Redesigning a nanobody against a DUF4352 domain

The surface this nanobody covers is mostly beta strand, with some loop residues joining in, on a DUF4352 domain-containing protein from Eubacteriales. It offers a methionine and a tyrosine among charged and polar side chains.

Target sequence: MLEKVGFELGEKKYVCISVRSTNGKPFDVTSAKYVLRNGEQEENLGTCEIMQKSDTETLLSALIQPMIKGGSYTLEFTYEIPPEILKHEVRIYVS

Starting nanobody: QVQLQESGGGLVQPGGSLRLSCAASGTDLGKHLVGWYRQAPGKERELVASIFSAGPTEYAESVEGRFTISRDNVKNTLYLQMNSLKPEDTAMYYCRDFNTRSWGQGTQVTVSS

Predicted structure:
Amino acid sequence: MLEKVGFELGEKKYVCISVRSTNGKPFDVTSAKYVLRNGEQEENLGTCEIMQKSDTETLLSALIQPMIKGGSYTLEFTYEIPPEILKHEVRIYVS
Amino acid sequence: QVQLQESGGGLVQPGGSLRLSCAASGTDLGKHLVGWYRQAPGKERELVASIFSAGPTEYAESVEGRFTISRDNVKNTLYLQMNSLKPEDTAMYYCRDFNTRSWGQGTQVTVSS
Repeated sequence: MLEKVGFELGEKKYVCISVRSTNGKPFDVTSAKYVLRNGEQEENLGTCEIMQKSDTETLLSALIQPMIKGGSYTLEFTYEIPPEILKHEVRIYVS
Repeated sequence: QVQLQESGGGLVQPGGSLRLSCAASGTDLGKHLVGWYRQAPGKERELVASIFSAGPTEYAESVEGRFTISRDNVKNTLYLQMNSLKPEDTAMYYCRDFNTRSWGQGTQVTVSS
């Protein structure tokens, strides 16, 4: 809800989320993708880079460059820890 | 076939420096998320340095300011420059290409007073 990342128009940079084990058990993210939306328009999509920092922490990263100043951007991550398919959303503000 | 081969480890005194190399074949390190892990006896393997495919680097807090990760895209080789070495840096160091999920065989670094 309050998770937001700021961009200046024209910036291209990574947005990362950290996936952590809630019960201390190891896990493996087998795939991850992202969609950058402005309102309902899908502006960009792709595959995340998946960086396993430890058995219980993995970073998912999306390299994005929002093209519209002041848009209503959201960045949605979808990732798999089989059999689960999980989602996480980050708000993006472009100034 | 992806192959990663680490080299450059050895025995060094505290305060010394080493440069690790990871030569790659069958993959293009310059386009991938790549990094160095280390594992000390009795401890879990930990990521110490990485380069995102677009170039930004990250470091574990314990090595920041002392270690520098870099890559040479012409030689397809990943490096770890280790300065101001401490006994707690003693570990087997491993290179990883995260896109291919490949590991090297490791190179031992021992810092002994």

Numbering runs sequentially along each chain and follows no antibody scheme. All structures and binding changes here are computed predictions, and none is measured.

At the start, the binder's CDR2 loop lies against target Tyr14, Glu49 and Met51. CDR1 also touches Glu49 and Met51, while CDR3 reaches Met51, Asp28 and Val29. In the binder's framework, Tyr37 hydrogen bonds to the backbone of target Gln52, and Leu47 rests on target Met51 and Lys53. Each design below is made from the best design so far and compared with it, and every edit is in the binder.

1. F52V/A54E changes CDR2, where Phe52 lies against target Tyr14 and Met51, and Ala54 touches Tyr14 and bonds to it through its own backbone. The pair is likely a large setback, and the variant cannot be placed reliably on the target. Losing the ring or pushing a charge against the tyrosine could each be responsible.

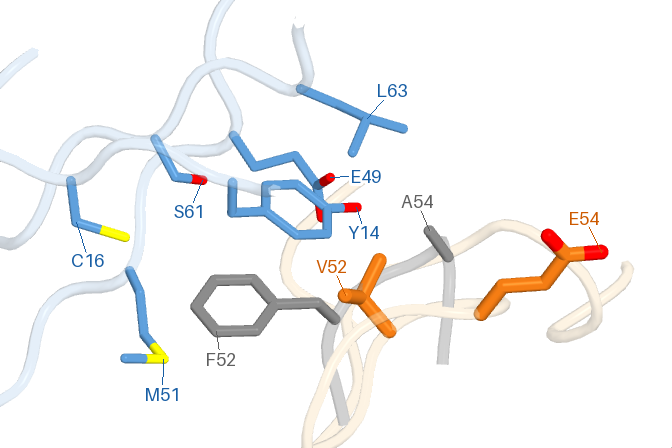
F52V/A54E laid onto the earlier pose near target Tyr14, Glu49 and Met51, with old side chains gray, new ones orange and target residues blue. Dashes in these pictures mark polar contacts in a single prediction; the text follows the consensus of the predictions, so the two can differ.

2. H32T/A54N/R101N alters all three CDRs. His32 has no steady partner, Ala54 sits on target Tyr14, and Arg101 forms a salt bridge with target Asp28 and a hydrogen bond to the Val29 backbone. Predicted binding after these edits is much weaker, with no dependable binding mode. Asparagine may crowd Tyr14, but its effect cannot be separated from the others.

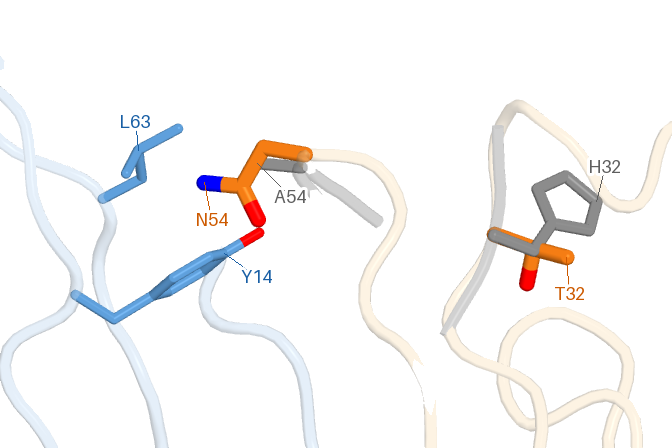
A54N and H32T laid onto the earlier pose, with target Tyr14 and Leu63.

3. L33M/S53A/F98L replaces CDR1's Leu33, which touches target Glu49 and Met51, CDR2's Ser53, which hydrogen bonds to Tyr14 and Glu49, and CDR3's Phe98, which leans on Met51. With these in place, modelled binding is far weaker than for the starting design. No convincing complex forms. Removing the serine hydroxyl and reshaping the packing around Met51 are both plausible causes.

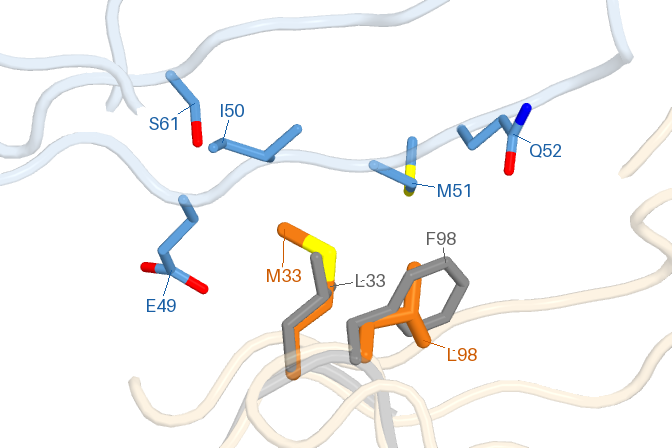
L33M and F98L laid onto the earlier pose, with target Glu49, Ile50 and Met51.

4. S50A removes the hydroxyl from a CDR2 serine that only grazes target Met51. As a result, predicted affinity increases greatly. Ala50 now sits against Met51, and other contacts appear: binder Phe52 with target Glu49, binder Glu58 with Met51, and binder Glu44 with target Asp55. A methyl group probably suits the greasy methionine better than a hydroxyl that must give up water to be buried. S50A is carried forward.

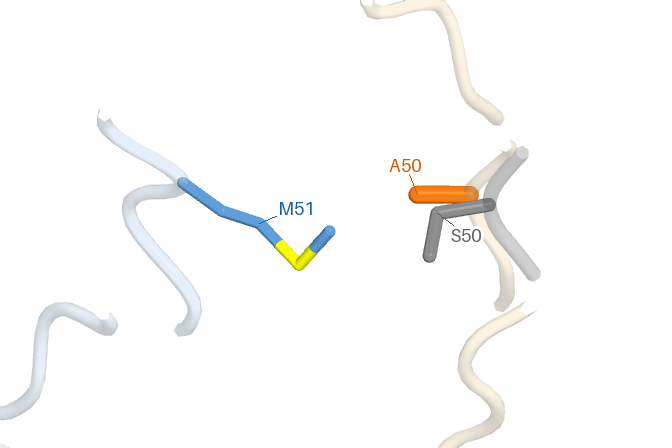
S50A beside target Met51.

5. S53T adds a methyl to the serine that hydrogen bonds to target Tyr14 and Glu49. It is likely a wash. Thr53 holds Glu49 through both side chain and backbone but misses Tyr14, which suggests that this bond to the tyrosine matters little. Serine stays.

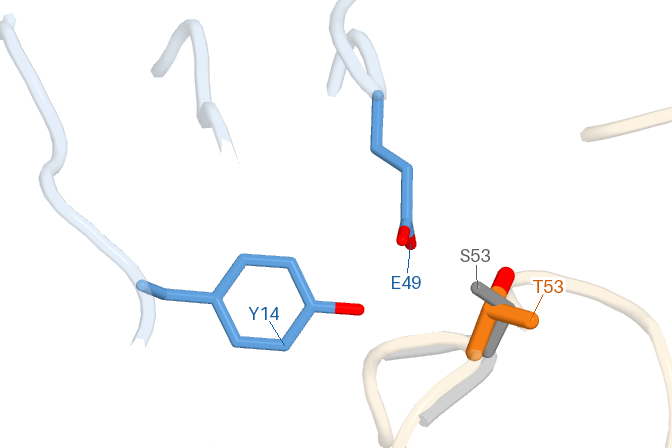
S53T with target Tyr14 and Glu49.

6. A50Q/F52G/P56S reworks CDR2, where Ala50 touches target Met51, Phe52 spans target Tyr14, Glu49, Met51 and Ser61, and Pro56 rests on Tyr14. Binding afterward is expected to be much weaker, and the binder finds no reliable seat. Glutamine may be too large, glycine strips away the ring, and both glycine and the loss of proline could loosen the loop.

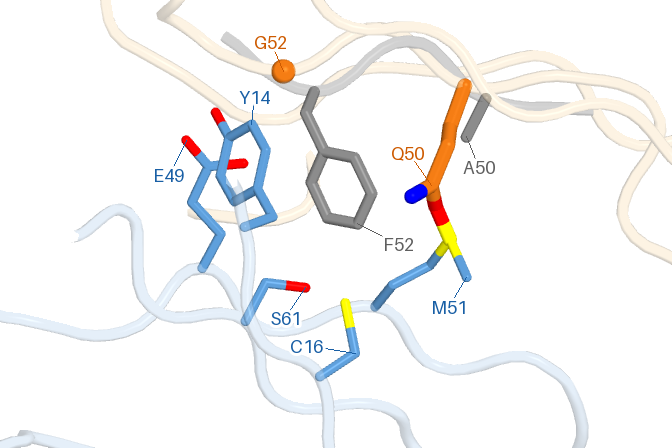
F52G and A50Q with target Tyr14, Glu49, Met51 and Ser61.

7. F52Y/S53T/E58H edits the same Phe52 ring, the Ser53 bonded to target Tyr14 and Glu49, and CDR2's Glu58, which touches target Met51 and Leu59 and pairs with Lys53. With all three in place, computed binding is stronger than for the best design so far. Tyr52 keeps the ring's contacts and adds a hydrogen bond to target Ser61. Thr53 holds Glu49, His58 touches only Met51, and binder Glu44 no longer lies against target Asp55. The new hydrogen bond is an appealing explanation, though His58 could contribute too. All three edits are kept.

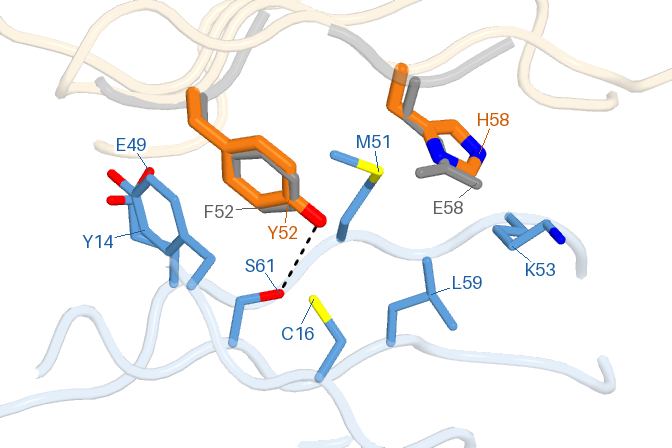
F52Y and E58H with target Tyr14, Met51, Lys53, Leu59 and Ser61.

8. H58I swaps the histidine on target Met51 for a branched hydrocarbon. Predicted affinity decreases sharply as a result. Ile58 still touches Met51, while elsewhere binder Arg101 loses its salt bridge to target Asp28. The local contacts do not explain the drop, but a greasier neighbor for Met51 is evidently no guarantee of a gain.

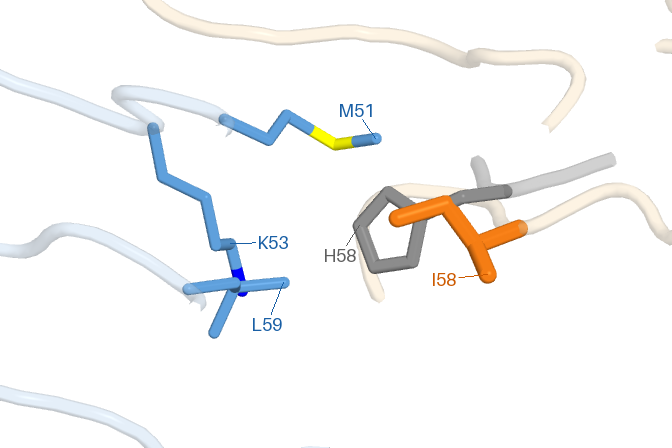
H58I with target Met51, Lys53 and Leu59.

9. R101P removes the CDR3 arginine that pairs with target Asp28. This likely makes no real difference. Pro101 has no steady partner, and binder Glu44 regains its contact with target Asp55. The salt bridge seems dispensable, perhaps because water competes well for both charges, so its loss is a poor explanation for design 8. Arginine stays.

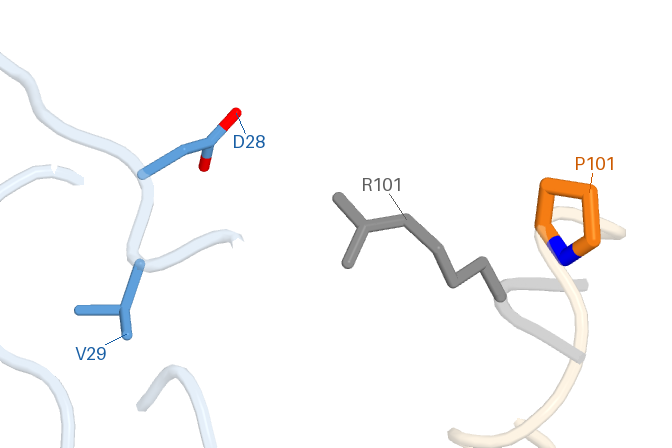
R101P with target Asp28 and Val29.

10. T53S returns the threonine bonded to target Glu49 to serine. Modelled binding after the edit is about the same. Ser53 bonds to both Glu49 and Tyr14, and binder Arg101 again reaches the backbone of target Val29. As in design 5, either small hydroxyl side chain appears to serve, and threonine remains.

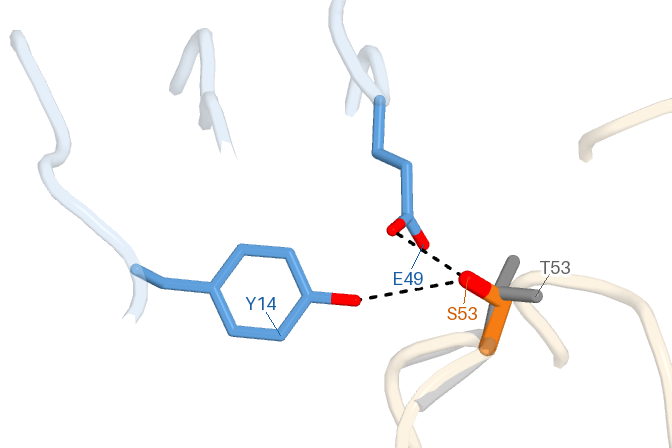
T53S with target Tyr14 and Glu49.

11. T53D puts a carboxylate in place of the hydroxyl that bonds to target Glu49. With it, predicted binding is far weaker than for the best design so far, and no trustworthy complex emerges. The probable reason is that a charged aspartate side chain cannot donate the hydrogen bond and repels the glutamate.

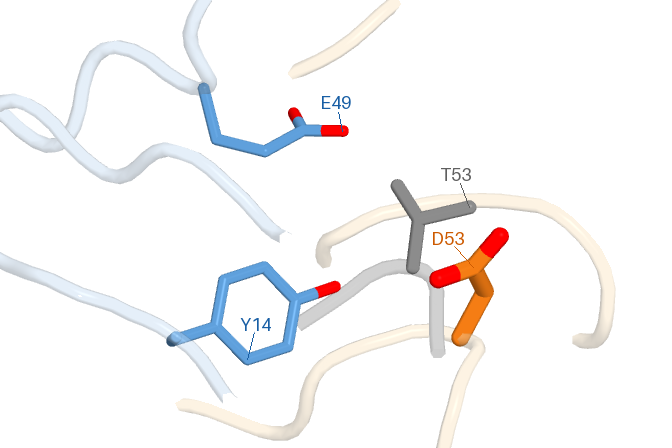
T53D with target Tyr14 and Glu49.

12. L33V/Y52F shortens the leucine on target Met51 and removes the hydroxyl bonded to target Ser61. Expected affinity falls steeply as a result. Val33 touches target Glu49 instead of Met51. Phe52 lies against target Tyr14, Cys16, Met51 and Ser61, without the hydrogen bond. Since earlier designs manage with phenylalanine, the shorter reach of valine probably adds to the loss, though neither edit is tested alone.

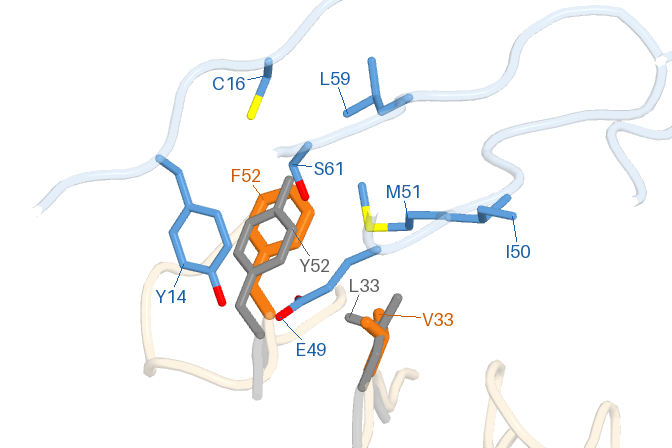
Y52F and L33V with target Tyr14, Cys16, Glu49, Met51 and Ser61.

13. L33N/R96F changes Leu33, on target Met51, and CDR3's Arg96, which just brushes target Gln52. The combination is likely a major setback. The binder's placement becomes uncertain, so no new contacts can be read. A polar amide may be a poor cover for methionine, and the phenylalanine may also fit badly.

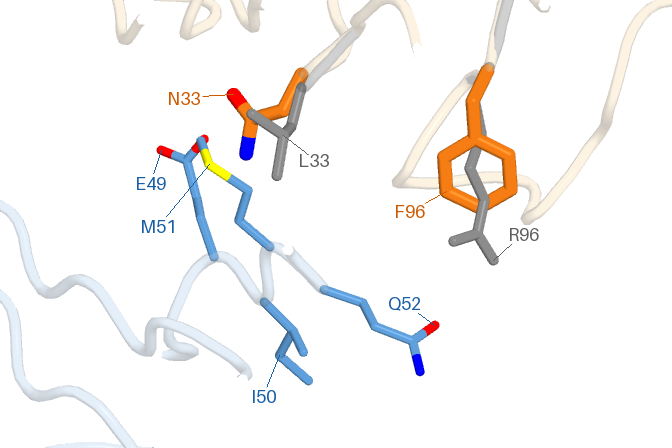
L33N/R96F laid onto the earlier pose, with target Glu49, Met51 and Gln52.

14. T53L gives a nonpolar side chain to the position that holds target Glu49 by both hydroxyl and backbone. Computed binding after T53L is weaker. The backbone hydrogen bond survives and the side-chain one is gone. This suggests that the hydroxyl earns its place, and that simply losing it costs less than bringing in a negative charge.

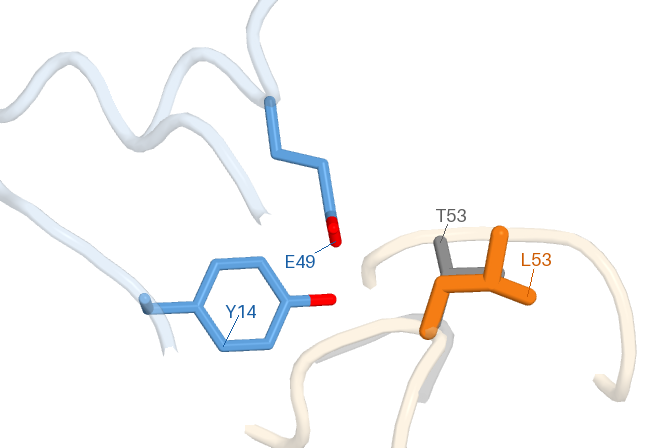
T53L with target Tyr14 and Glu49.

15. A54W puts tryptophan where alanine touches target Tyr14 and bonds to it through the backbone. With A54W in place, binding is predicted to be much weaker than for the best design so far. No reliable arrangement is found, probably because the indole cannot fit while the loop stays close to Tyr14. Crowding would also fit the glutamate and asparagine in designs 1 and 2.

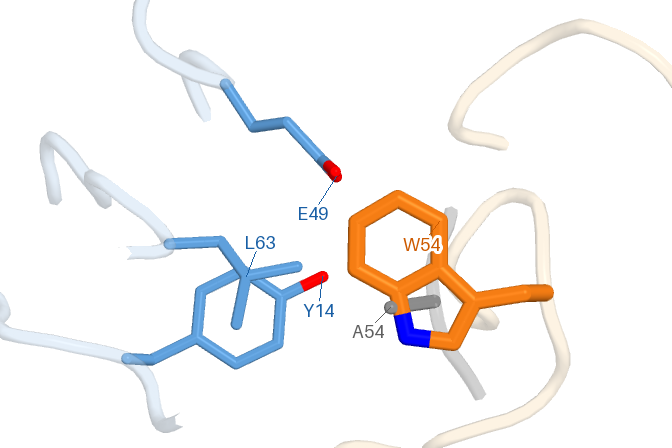
A54W with target Tyr14, Glu49 and Leu63.

16. F98A removes the CDR3 ring that leans on target Met51. Predicted affinity holds. Ala98 makes only glancing contact with target Ile50, so the ring seems to add little, perhaps because other binder residues already cover Met51. The edit is not carried forward.

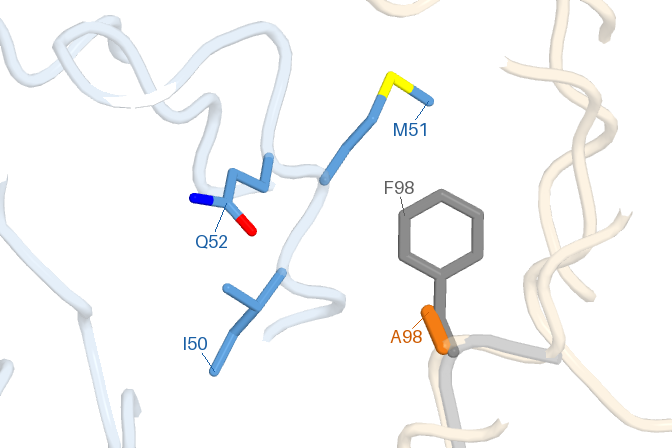
F98A with target Ile50, Met51 and Gln52.

17. L33F/T53H brings rings to the positions of Leu33, on target Met51, and Thr53, bonded to target Glu49. It is likely a large step backward, leaving no well-defined complex. Either ring could be too bulky, and histidine may not reproduce the geometry of the hydroxyl's bond.

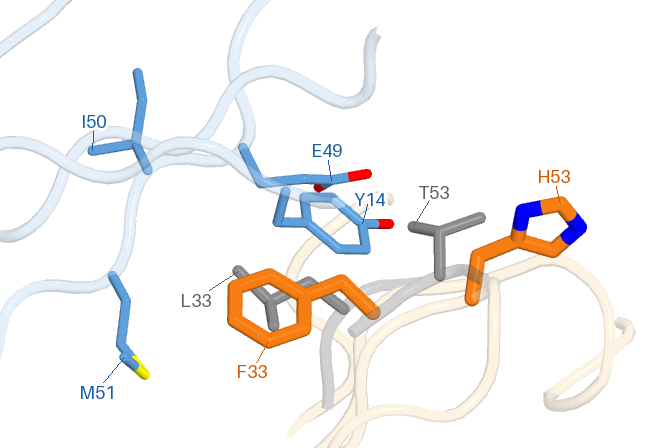
L33F/T53H with target Tyr14, Glu49 and Met51.

18. F98I/N99S changes neighbors in CDR3: Phe98, on target Met51, and Asn99, which has no steady partner. Modelled binding after the pair is stronger. Ile98 only skims target Ile50 and Met51, and Ser99 makes no lasting contact. Elsewhere, binder Arg96 gains a hydrogen bond to target Gln52, and binder Thr53 settles against Glu49. The benefit may be indirect, through a shift in CDR3, and neither edit can take sole credit. Both are kept.

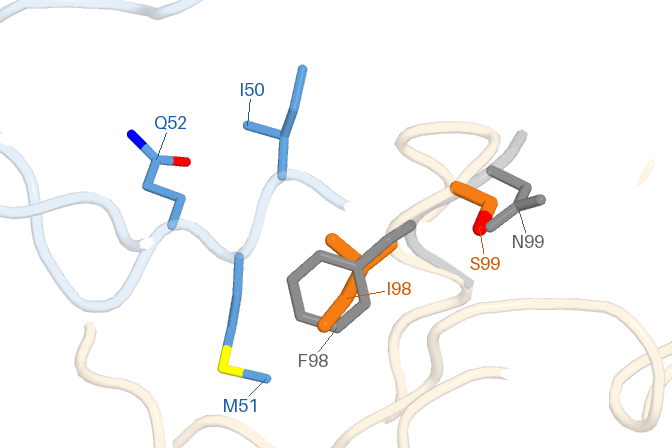
F98I/N99S with target Ile50, Met51 and Gln52.

The best overall is design 18, which carries S50A/F52Y/S53T/E58H/F98I/N99S. Its complex is modelled with confidence, and its predicted binding is far stronger than at the start.

Final nanobody: QVQLQESGGGLVQPGGSLRLSCAASGTDLGKHLVGWYRQAPGKERELVAAIYTAGPTHYAESVEGRFTISRDNVKNTLYLQMNSLKPEDTAMYYCRDISTRSWGQGTQVTVSS

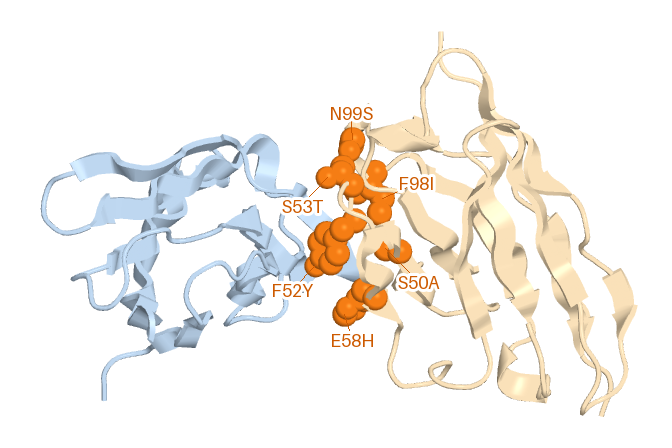
The final complex, with the target pale blue, the binder pale orange and side chains that differ from the start as orange spheres.

The predictions favor a binder that surrounds target Met51 snugly and holds CDR2 close to target Tyr14 and Glu49. Binder Leu33, Leu47, Ala50, Tyr52 and His58 enclose the methionine, and the small, nonpolar Ala50 is the clearest single gain. Position 52 appears to want an aromatic ring, with tyrosine also able to bond to target Ser61. Position 53 does best with serine or threonine facing Glu49, and position 54 with alanine, which joins Pro56 against Tyr14. Binder Tyr37 and Arg96 add hydrogen bonds to target Gln52, although the framework contacts are never tested by an edit.

CDR3 offers more freedom, since the ring at 98 or the salt bridge from 101 can go at little predicted cost. The predictions argue against aspartate or leucine at 53, bulk at 54 and isoleucine at 58. They also favor keeping Leu33 and the ring at 52, though every design that loses either carries other edits as well.